# Fitting a nanobody to a HigA family antidote protein

The site on this HigA family addiction module antidote protein, from Paracoccaceae, posed a mixed chemical problem. Its helices set glutamates and an arginine beside aliphatic and aromatic side chains, with a long N-terminal loop alongside. Covering such a surface means shielding hydrophobic groups from water without leaving buried charges unpaired.

Target sequence: MLQTLNSPTITEALDPVHPGEVLAEEFLAPKGLSAAALARHIGVPANRVSEIVAGRRAITGDTALRLAAAFGTSAEFWMGLQMRWELAVAARRGVGEVGPL

Starting nanobody: QVQLVESGGGLVQPGGSLRLSCAASGFTVRLNDMYWVRQAPGKGPEWLSHMDFFSGSIKYTDSVKGRFTISRDNAKNTLYLQMNSLKPDDTAVYYCVADRRFLGRPTYWGQGTQVTVSS

Predicted complex (target, then binder):
């Protein structure tokens, strides 16, 4: 255990990160790999990967499984990033007044 | 090559302020869990603040809450710790830490910068 933070106070929310930014900056860039090259490797149309990298397309389960295979992650890693993105965007827009039942 | 370089430490009087910087290279600060940790002489490490990549929240330990502020400048790929209302008990070596384990990568520590608060 590297750390323990006692009684943390949430003081601000960070800007959300689209999973495509993680793909581009932490996986593609270090390998010098283009979106097109990745798309060819995982057997999908080139625009699927390029649109994910640009933040215009969601990662689906199919894409998550292919990325997991290519990069040695879990598929859940990619779906978790997508889930966090979608919740963050929805929260910033707000959902109006919804109380508990 | 992953590198974290802290700067901005020094000698300051009680009640004073300092701003620490942590310049990062070889990875993107925005996409990683970032922490500030300090170690006072003869004590174990104290984890002060966490900029949590996955949850999107910023957290502080009680001893610095309200006095210290973690922030970043994504264009400069740099993490900051603004330290206000400094006390002698804040005397320590301060480290920035990048936790990249959820990306399958090791945790990295900077070299540390000394902060000394004395009258």
């Amino acid at each position: 255990m590297l750390q323990t933070l006692n009684s943390p106070t949430i003081t601000e929310a960070l800007d959300p990160v689209h999973p495509g930014e993680v793909l581009a900056e932490e996986f593609l860039a270090p390998k010098g790999l283009s979106a097109a090259a990745l798309a060819r490797h995982i057997g999908v149309p080139a625009n699927r990967v390029s649109e994910i990298v640009a933040g215009r397309r969601a990662i689906t389960g199919d894409t998550a499984l292919r990325l997991a295979a290519a990069f040695g992650t879990s598929a859940e890693f990619w779906m978790g990033l997508q889930m966090r993105w979608e919740l963050a965007v929805a929260a910033r827009r707000g959902v109006g007044e919804v109380g508990p039942l | 090559q992953v590198q974290l370089v802290e700067s901005g430490g020094g000698l300051v009087q009680p009640g004073g302020s300092l701003r620490l910087s942590c310049a990062a290279s070889g990875f993107t600060v925005r996409l990683n869990d970032m922490y500030w940790v300090r170690q006072a002489p003869g004590k174990g490490p104290e984890w002060l603040s966490h900029m949590d990549f996955f949850s999107g929240s910023i957290k502080y330990t009680d001893s610095v809450k309200g006095r210290f502020t973690i922030s970043r400048d994504n264009a400069k790929n740099t993490l900051y710790l603004q330290m206000n209302s400094l006390k002698p008990d804040d005397t320590a070596v301060y480290y920035c830490v990048a936790d990249r384990r959820f990306l399958g990568r090791p945790t990295y520590w900077g070299q540390g910068t000394q902060v000394t608060v004395s009258s």

All structures and binding outcomes here were computed predictions; none was measured. Residues are numbered sequentially along each chain, not by an antibody scheme.

In the starting model, the binder's CDR1 lay against target Val17 and the acidic helix bearing Glu21, Glu25 and Glu26. CDR2 reached from the target's N-terminal loop to its Leu81 and Arg84, while CDR3 met target Glu26, Phe27 and Phe77. Each candidate made substitutions in the working design, the best nanobody so far, and only improvements were carried forward.

## Leu31Arg and Ile58Arg

Leu31Arg with Ile58Arg was predicted to leave the nanobody far less able to bind. Binder Leu31 had rested against target Val17, Val22 and the helix glutamates, while binder Ile58 lay on target Glu12 and Leu14 and shared a backbone hydrogen bond with Thr11. The candidate could not be placed reliably, so contacts could not show which arginine was costly.

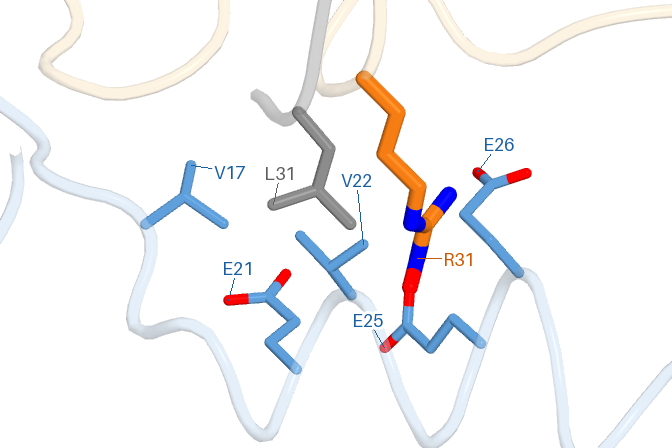
Leu31Arg, with the old side chain in gray, the new in orange, and target Val17, Glu21, Val22, Glu25 and Glu26 in blue. In every panel, a dashed line is a polar contact in that particular model; the text follows the consensus of the predictions, so the two can differ.

## His50Phe and Phe102Trp

Computed affinity was roughly maintained after His50Phe and Phe102Trp. The new ring at binder position 50 still met target Leu5, and the tryptophan still met target Phe77. Elsewhere, binder Leu31 lost touch with target Glu26. The larger rings apparently found nothing more to cover.

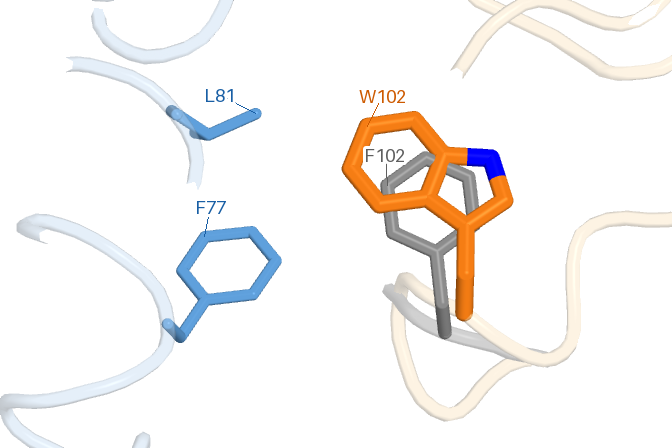
Phe102Trp beside target Phe77 and Leu81.

## Leu31Arg and Phe54Val

The predicted effect of Leu31Arg with Phe54Val was about neutral. In a shifted pose, binder Arg31 gave up the target valines but formed salt bridges with Glu21 and Glu26. Binder Val54 kept target Leu81 and Arg84, traded Gly80 for Trp85, and made a backbone hydrogen bond with Val17. Binder Asp33 and Asp52 also paired with target Arg84.

Arginine could therefore be accommodated at position 31, which cast suspicion on Ile58Arg in the first candidate, although Val54 may have compensated here.

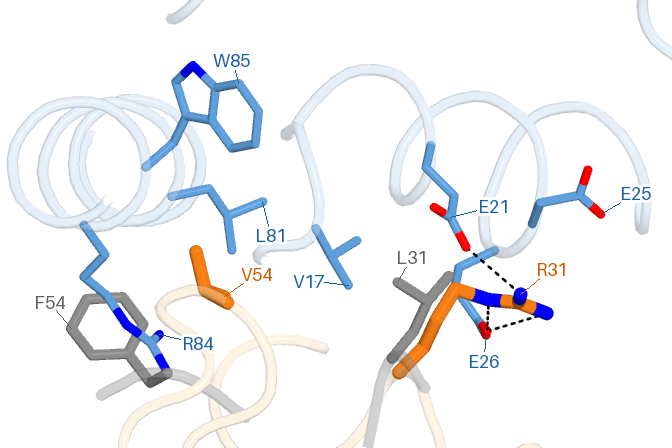
Leu31Arg and Phe54Val with target Val17, Glu21, Glu26, Leu81, Arg84 and Trp85.

## Arg30His and Ser55Gln

Compared with the working design, the candidate carrying Arg30His and Ser55Gln showed a loss of predicted affinity. Binder Arg30 had formed a salt bridge with target Glu21 and a hydrogen bond to the Pro16 backbone, whereas binder Ser55 only grazed target Arg84. No dependable pose emerged, but a shorter, mostly neutral histidine would plausibly replace that arginine poorly.

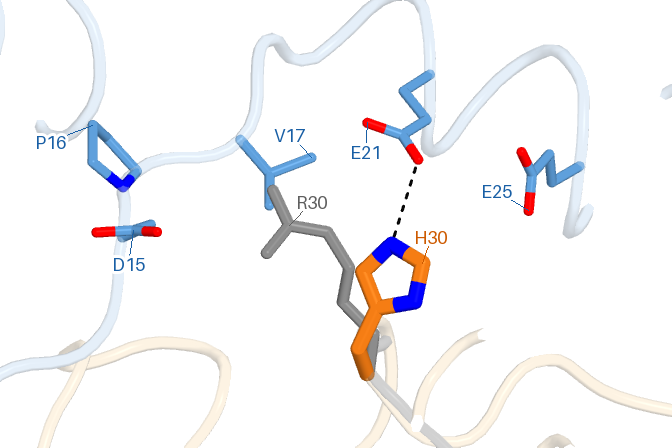
Arg30His near target Asp15, Pro16, Val17, Glu21 and Glu25.

## Arg101Gly and Phe102Ile

Arg101Gly with Phe102Ile was expected to leave the nanobody about as able to bind as before. Binder Arg101 had only brushed target Leu2, and glycine found no lasting partner. Binder Ile102 took over the contact with target Phe77, suggesting that it did not require an aromatic ring.

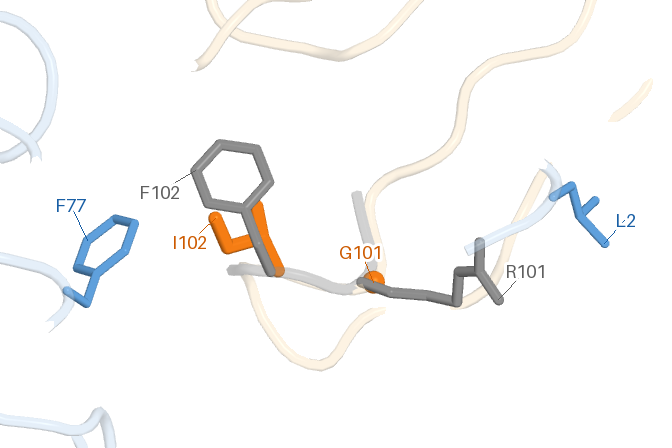
Arg101Gly and Phe102Ile with target Leu2 and Phe77.

## Phe54Ala and Ile58Leu

Predicted affinity increased after Phe54Ala and Ile58Leu, and this candidate became the working design. Binder Phe54 had covered target Gly80, Leu81 and Arg84; alanine kept Arg84 and gained a backbone hydrogen bond with Val17. Binder Leu58 retained target Leu14 but released Thr11 and Glu12.

The pose moved, pairing binder Asp33 and Asp52 with target Arg84, while binder Arg30 lost its bond to target Pro16. Val54 had been accompanied by the same salt bridges, so removing the ring may have let the aspartates approach. That earlier candidate had not improved, however, and neither substitution here could be credited alone.

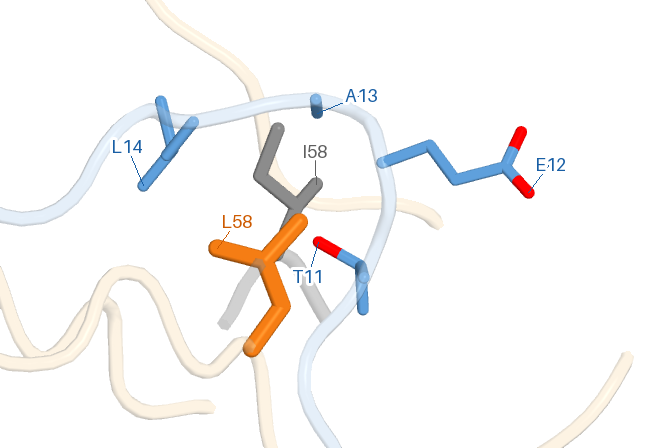
Ile58Leu beside target Thr11, Glu12, Ala13 and Leu14.

## Asp52Phe and Ala54Gly

The modelled effect of Asp52Phe with Ala54Gly on binding was strongly unfavorable. Binder Asp52 had paired with target Arg84, against which binder Ala54 also rested. With no trustworthy pose, the cause remained an inference: phenylalanine may have crowded the site, or glycine may have loosened CDR2.

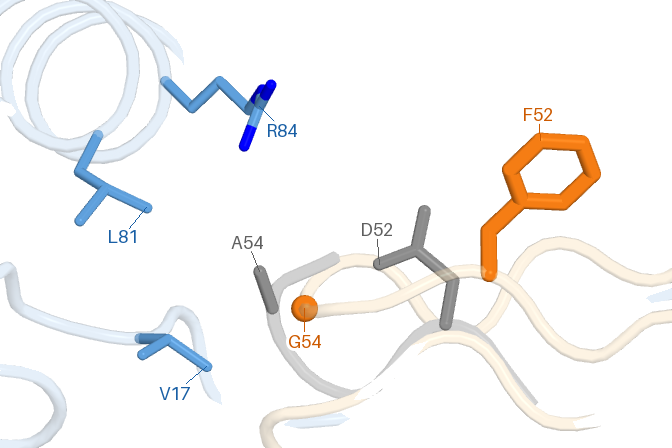
Asp52Phe and Ala54Gly with target Val17, Leu81 and Arg84.

## Leu31Ile and Leu58Val

The candidate carrying Leu31Ile and Leu58Val lost predicted affinity relative to the working design. Binder Ile31 added target Glu21 and Val22 to the leucine's contacts, but binder Val58 met target Glu12 instead of Leu14. As the pose shifted, binder Asp33 lost its bridge to target Arg84, and binder Ala54 its bond to target Val17. Valine may have been too short to reach Leu14.

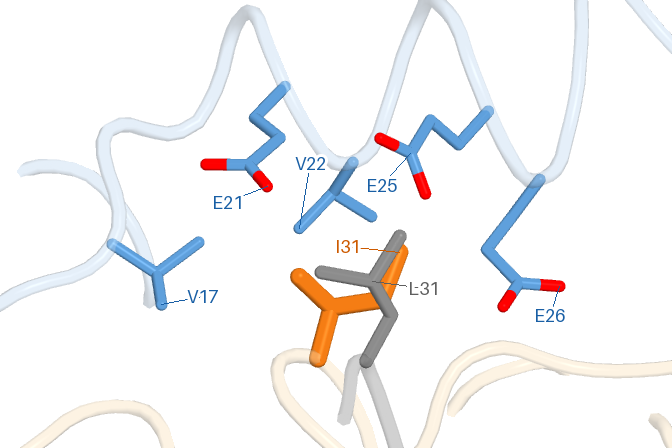
Leu31Ile among target Val17, Glu21, Val22, Glu25 and Glu26.

## Ser55Glu and Phe102Pro

Ser55Glu with Phe102Pro was predicted to make the nanobody better able to bind, and both were carried forward. Their partners were unchanged: binder Glu55 lay against target Arg84, and binder Pro102 against target Phe77. The pose adjusted so that binder Thr28 hydrogen-bonded to target Glu26 and binder Leu31 regained target Val22.

The aspartate bridges to target Arg84 and the backbone bond to target Val17 disappeared, so they were evidently dispensable. Glutamate may have complemented Arg84 electrostatically, though no salt bridge appeared, and proline may have stiffened CDR3.

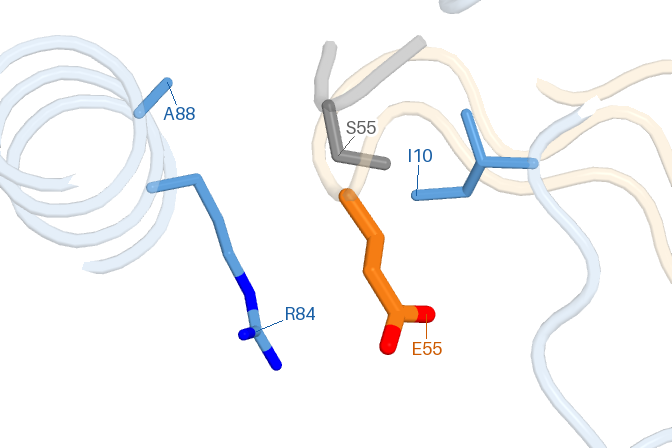
Ser55Glu with target Ile10, Arg84 and Ala88.

## Pro102Trp and Leu103Asp

Computed affinity fell sharply after Pro102Trp and Leu103Asp. Binder Trp102 still met target Phe77. Binder Leu103, however, had nestled against target Glu26, Phe27 and Phe77, whereas aspartate only skimmed Phe27, Gly72 and Thr73. The bridges to target Arg84 returned without rescuing the candidate. Since tryptophan had been tolerated earlier, the likelier cause was placing a carboxylate beside aromatic rings and a glutamate.

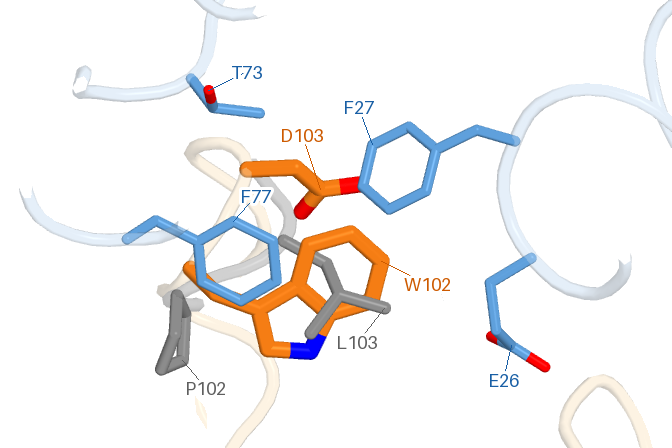
Pro102Trp and Leu103Asp with target Glu26, Phe27, Thr73 and Phe77.

## Leu31Glu and Ser57Asn

Leu31Glu with Ser57Asn had a strongly unfavorable effect on predicted binding. Binder Leu31 had sat among the target's valines and glutamates, while binder Ser57 scarcely reached target Ile10 and Leu14. The new pose was uncertain, but repulsion between binder Glu31 and the acidic helix was a reasonable suspicion.

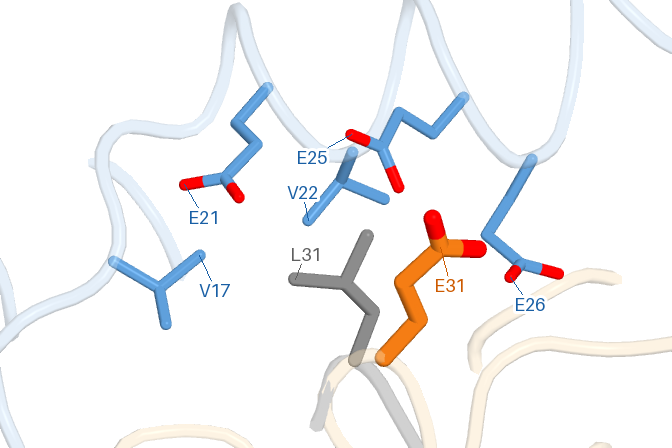
Leu31Glu laid onto the earlier design's pose, with target Val17, Glu21, Val22, Glu25 and Glu26.

## Gly56Lys and Arg105Asn

Against the working design, the candidate with Gly56Lys and Arg105Asn showed a large loss of modelled affinity. Binder Gly56 had hardly touched target Leu14, while lysine spread over Leu14, Asp15 and Pro16. Binder Asn105 lost the arginine's hydrogen bond to the target Glu26 backbone. The contacts did not readily explain so large a drop; CDR2 may have needed glycine's backbone freedom.

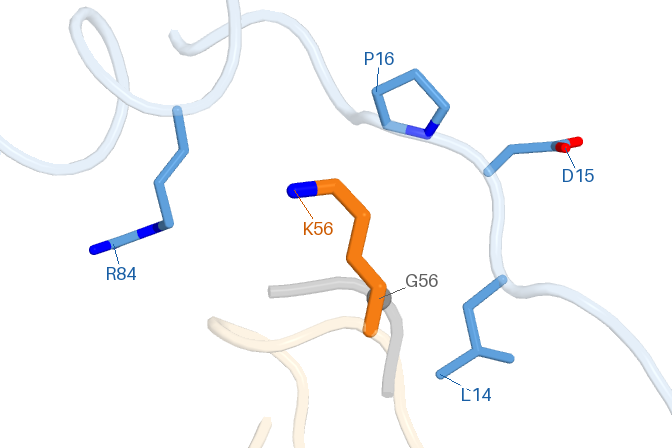
Gly56Lys with target Leu14, Asp15, Pro16 and Arg84.

## Thr28Ser and Arg105Phe

Thr28Ser with Arg105Phe was expected to leave the nanobody better able to bind, and both joined the working design. Binder Ser28 kept its backbone hydrogen bond to target Glu26 but lost the one from threonine's side chain. Binder Phe105 gave up the arginine's bond and found no stable partner, while binder Arg30 gained a bond to the target Asp15 backbone.

These contacts left the improvement largely unexplained. They did suggest that Arg105 was expendable, making Lys56 the stronger suspect in the preceding candidate.

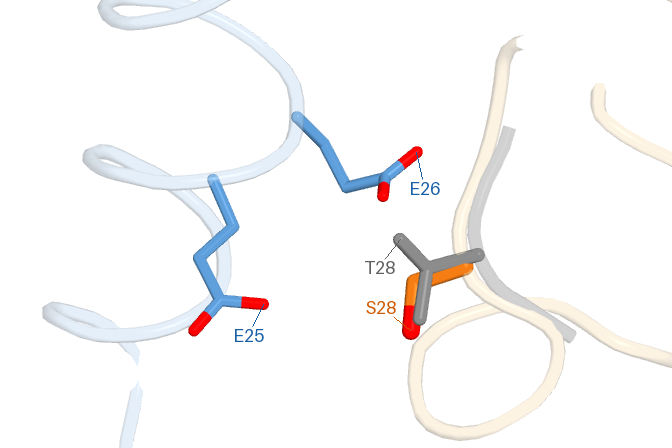
Thr28Ser beside target Glu25 and Glu26.

## Leu58Ile and Pro102Thr

Predicted affinity dropped steeply after Leu58Ile and Pro102Thr. Binder Ile58 kept target Leu14 and added Glu12, and binder Thr102 kept target Phe77, though binder Arg30 lost its bond to target Asp15. Such modest changes explained little. Branching close to the backbone, or losing proline's constraint, may have altered the loops.

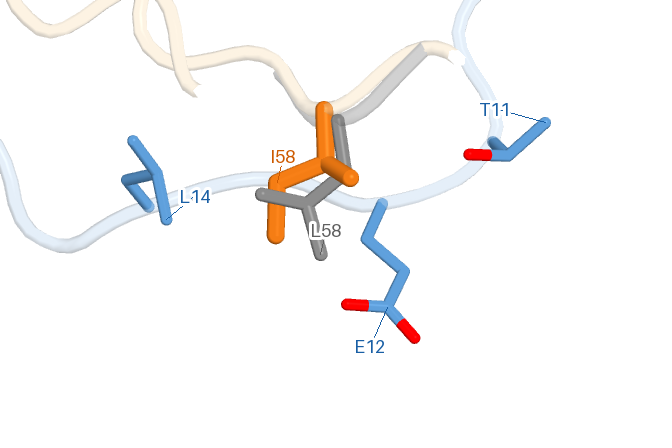
Leu58Ile beside target Thr11, Glu12 and Leu14.

## Leu58Met and Pro102Ile

The computed effect of Leu58Met with Pro102Ile was strongly unfavorable. Binder Met58 left target Leu14 for glancing contacts with Ser7, Pro8, Ile10 and Ala13. Binder Ile102 stayed on target Phe77, but its neighbor Leu103 lost that ring, and CDR1 lost hydrogen bonds to target Glu26 and Asp15. Isoleucine had earlier been tolerated in place of phenylalanine, so the loss of Leu14 packing or of proline itself seemed more likely to matter.

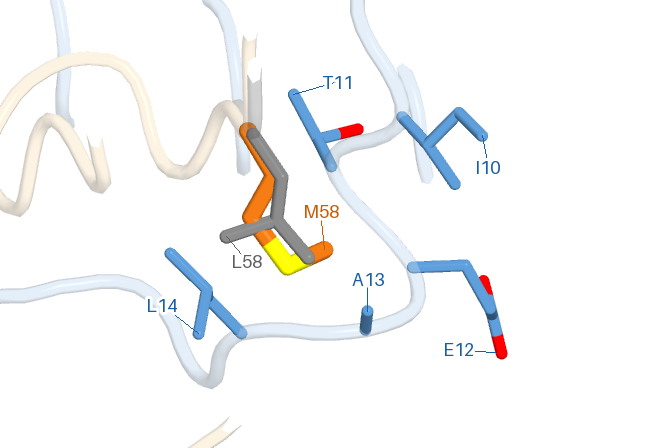
Leu58Met along the target loop from Ile10 to Leu14.

## Glu55Gln and Leu103Met

The candidate carrying Glu55Gln and Leu103Met showed much lower predicted affinity than the working design. Binder Gln55 still met target Arg84, and binder Met103 retained target Glu26, Phe27 and Phe77. The pose nevertheless moved, and binder Arg30 lost its bonds to the target Asp15 and Pro16 backbone. Charge at position 55 or leucine's shape at 103 may have mattered, but the two could not be separated.

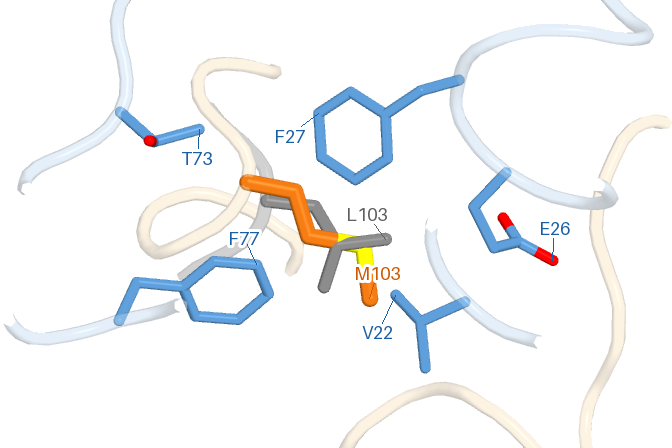
Leu103Met with target Val22, Glu26, Phe27, Thr73 and Phe77.

## Ser28Asn and Gly56Val

Ser28Asn with Gly56Val was predicted to leave the nanobody far less able to bind. Binder Asn28 added a side-chain hydrogen bond to target Glu26, and binder Val56 settled onto target Leu14. Yet the pose shifted, and binder Arg30 again lost its bonds to target Asp15 and Pro16. As with lysine, a side chain at position 56 may have cost more in loop geometry than it returned in packing.

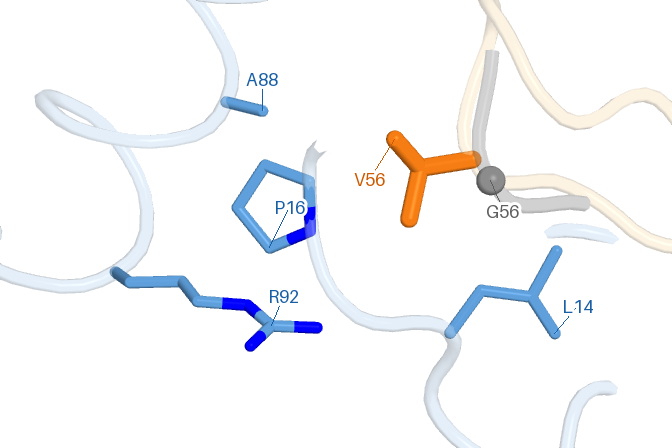
Gly56Val with target Leu14, Pro16, Ala88 and Arg92.

## Leu31Phe and Phe53Gly

Modelled affinity decreased greatly after Leu31Phe and Phe53Gly. Binder Leu31 had fitted against target Val17 and the acidic helix, while binder Phe53 spanned target Val17 and Leu81. No reliable placement was found; crowding at position 31 and lost hydrophobic cover at 53 were both plausible causes.

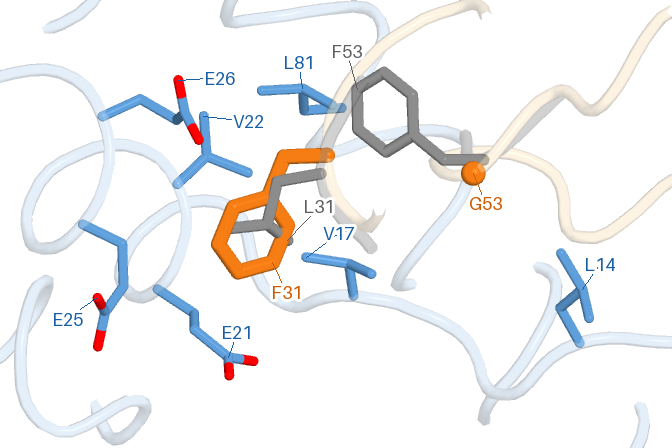
Leu31Phe and Phe53Gly with target Leu14, Val17, Glu21, Val22, Glu25, Glu26 and Leu81.

## The final design and what this target wants

The best design carried Thr28Ser, Phe54Ala, Ser55Glu, Ile58Leu, Phe102Pro and Arg105Phe. It was predicted to bind far better than the starting nanobody, with a confidently modelled interface.

Final sequence: QVQLVESGGGLVQPGGSLRLSCAASGFSVRLNDMYWVRQAPGKGPEWLSHMDFAEGSLKYTDSVKGRFTISRDNAKNTLYLQMNSLKPDDTAVYYCVADRRPLGFPTYWGQGTQVTVSS

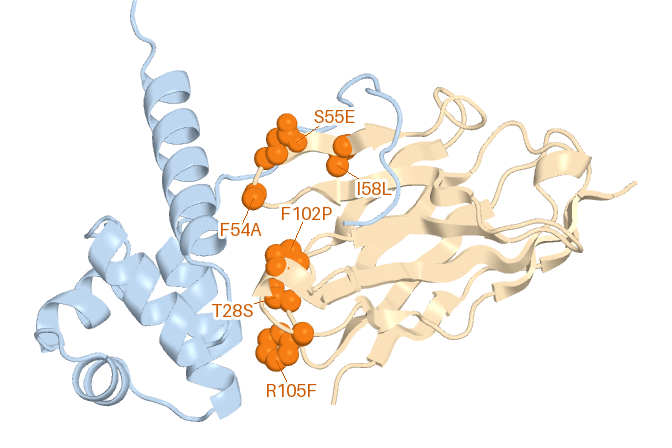
The whole final complex, with the target in pale blue, the binder in pale orange and side chains that differ from the start as orange spheres.

Along the acidic helix, the predictions favored positive charges and hydrogen-bond donors around a leucine. Binder Arg30 paired with target Glu21 and bonded to the Asp15 and Pro16 backbone, binder Ser28, Asn32 and Arg100 engaged target Glu26, and binder Leu31 covered target Val17 and Val22.

Elsewhere they favored closely fitted hydrophobic side chains: binder Phe53 on target Val17 and Leu81, binder Met51 and Leu58 on target Leu14, and binder Pro102 and Leu103 on target Phe77, with the leucine also reaching Phe27. In CDR2 they favored a small residue at 54, glutamate at 55 beside target Arg84, and glycine at 56.

They disfavored candidates with acids at binder positions 31 or 103, side chains at 56, or replacements for Arg30, Phe53 or Leu58. Even conservative exchanges could be costly, and added contacts did not guarantee a predicted gain. Because substitutions always came in pairs, each preference for a single position remained an inference.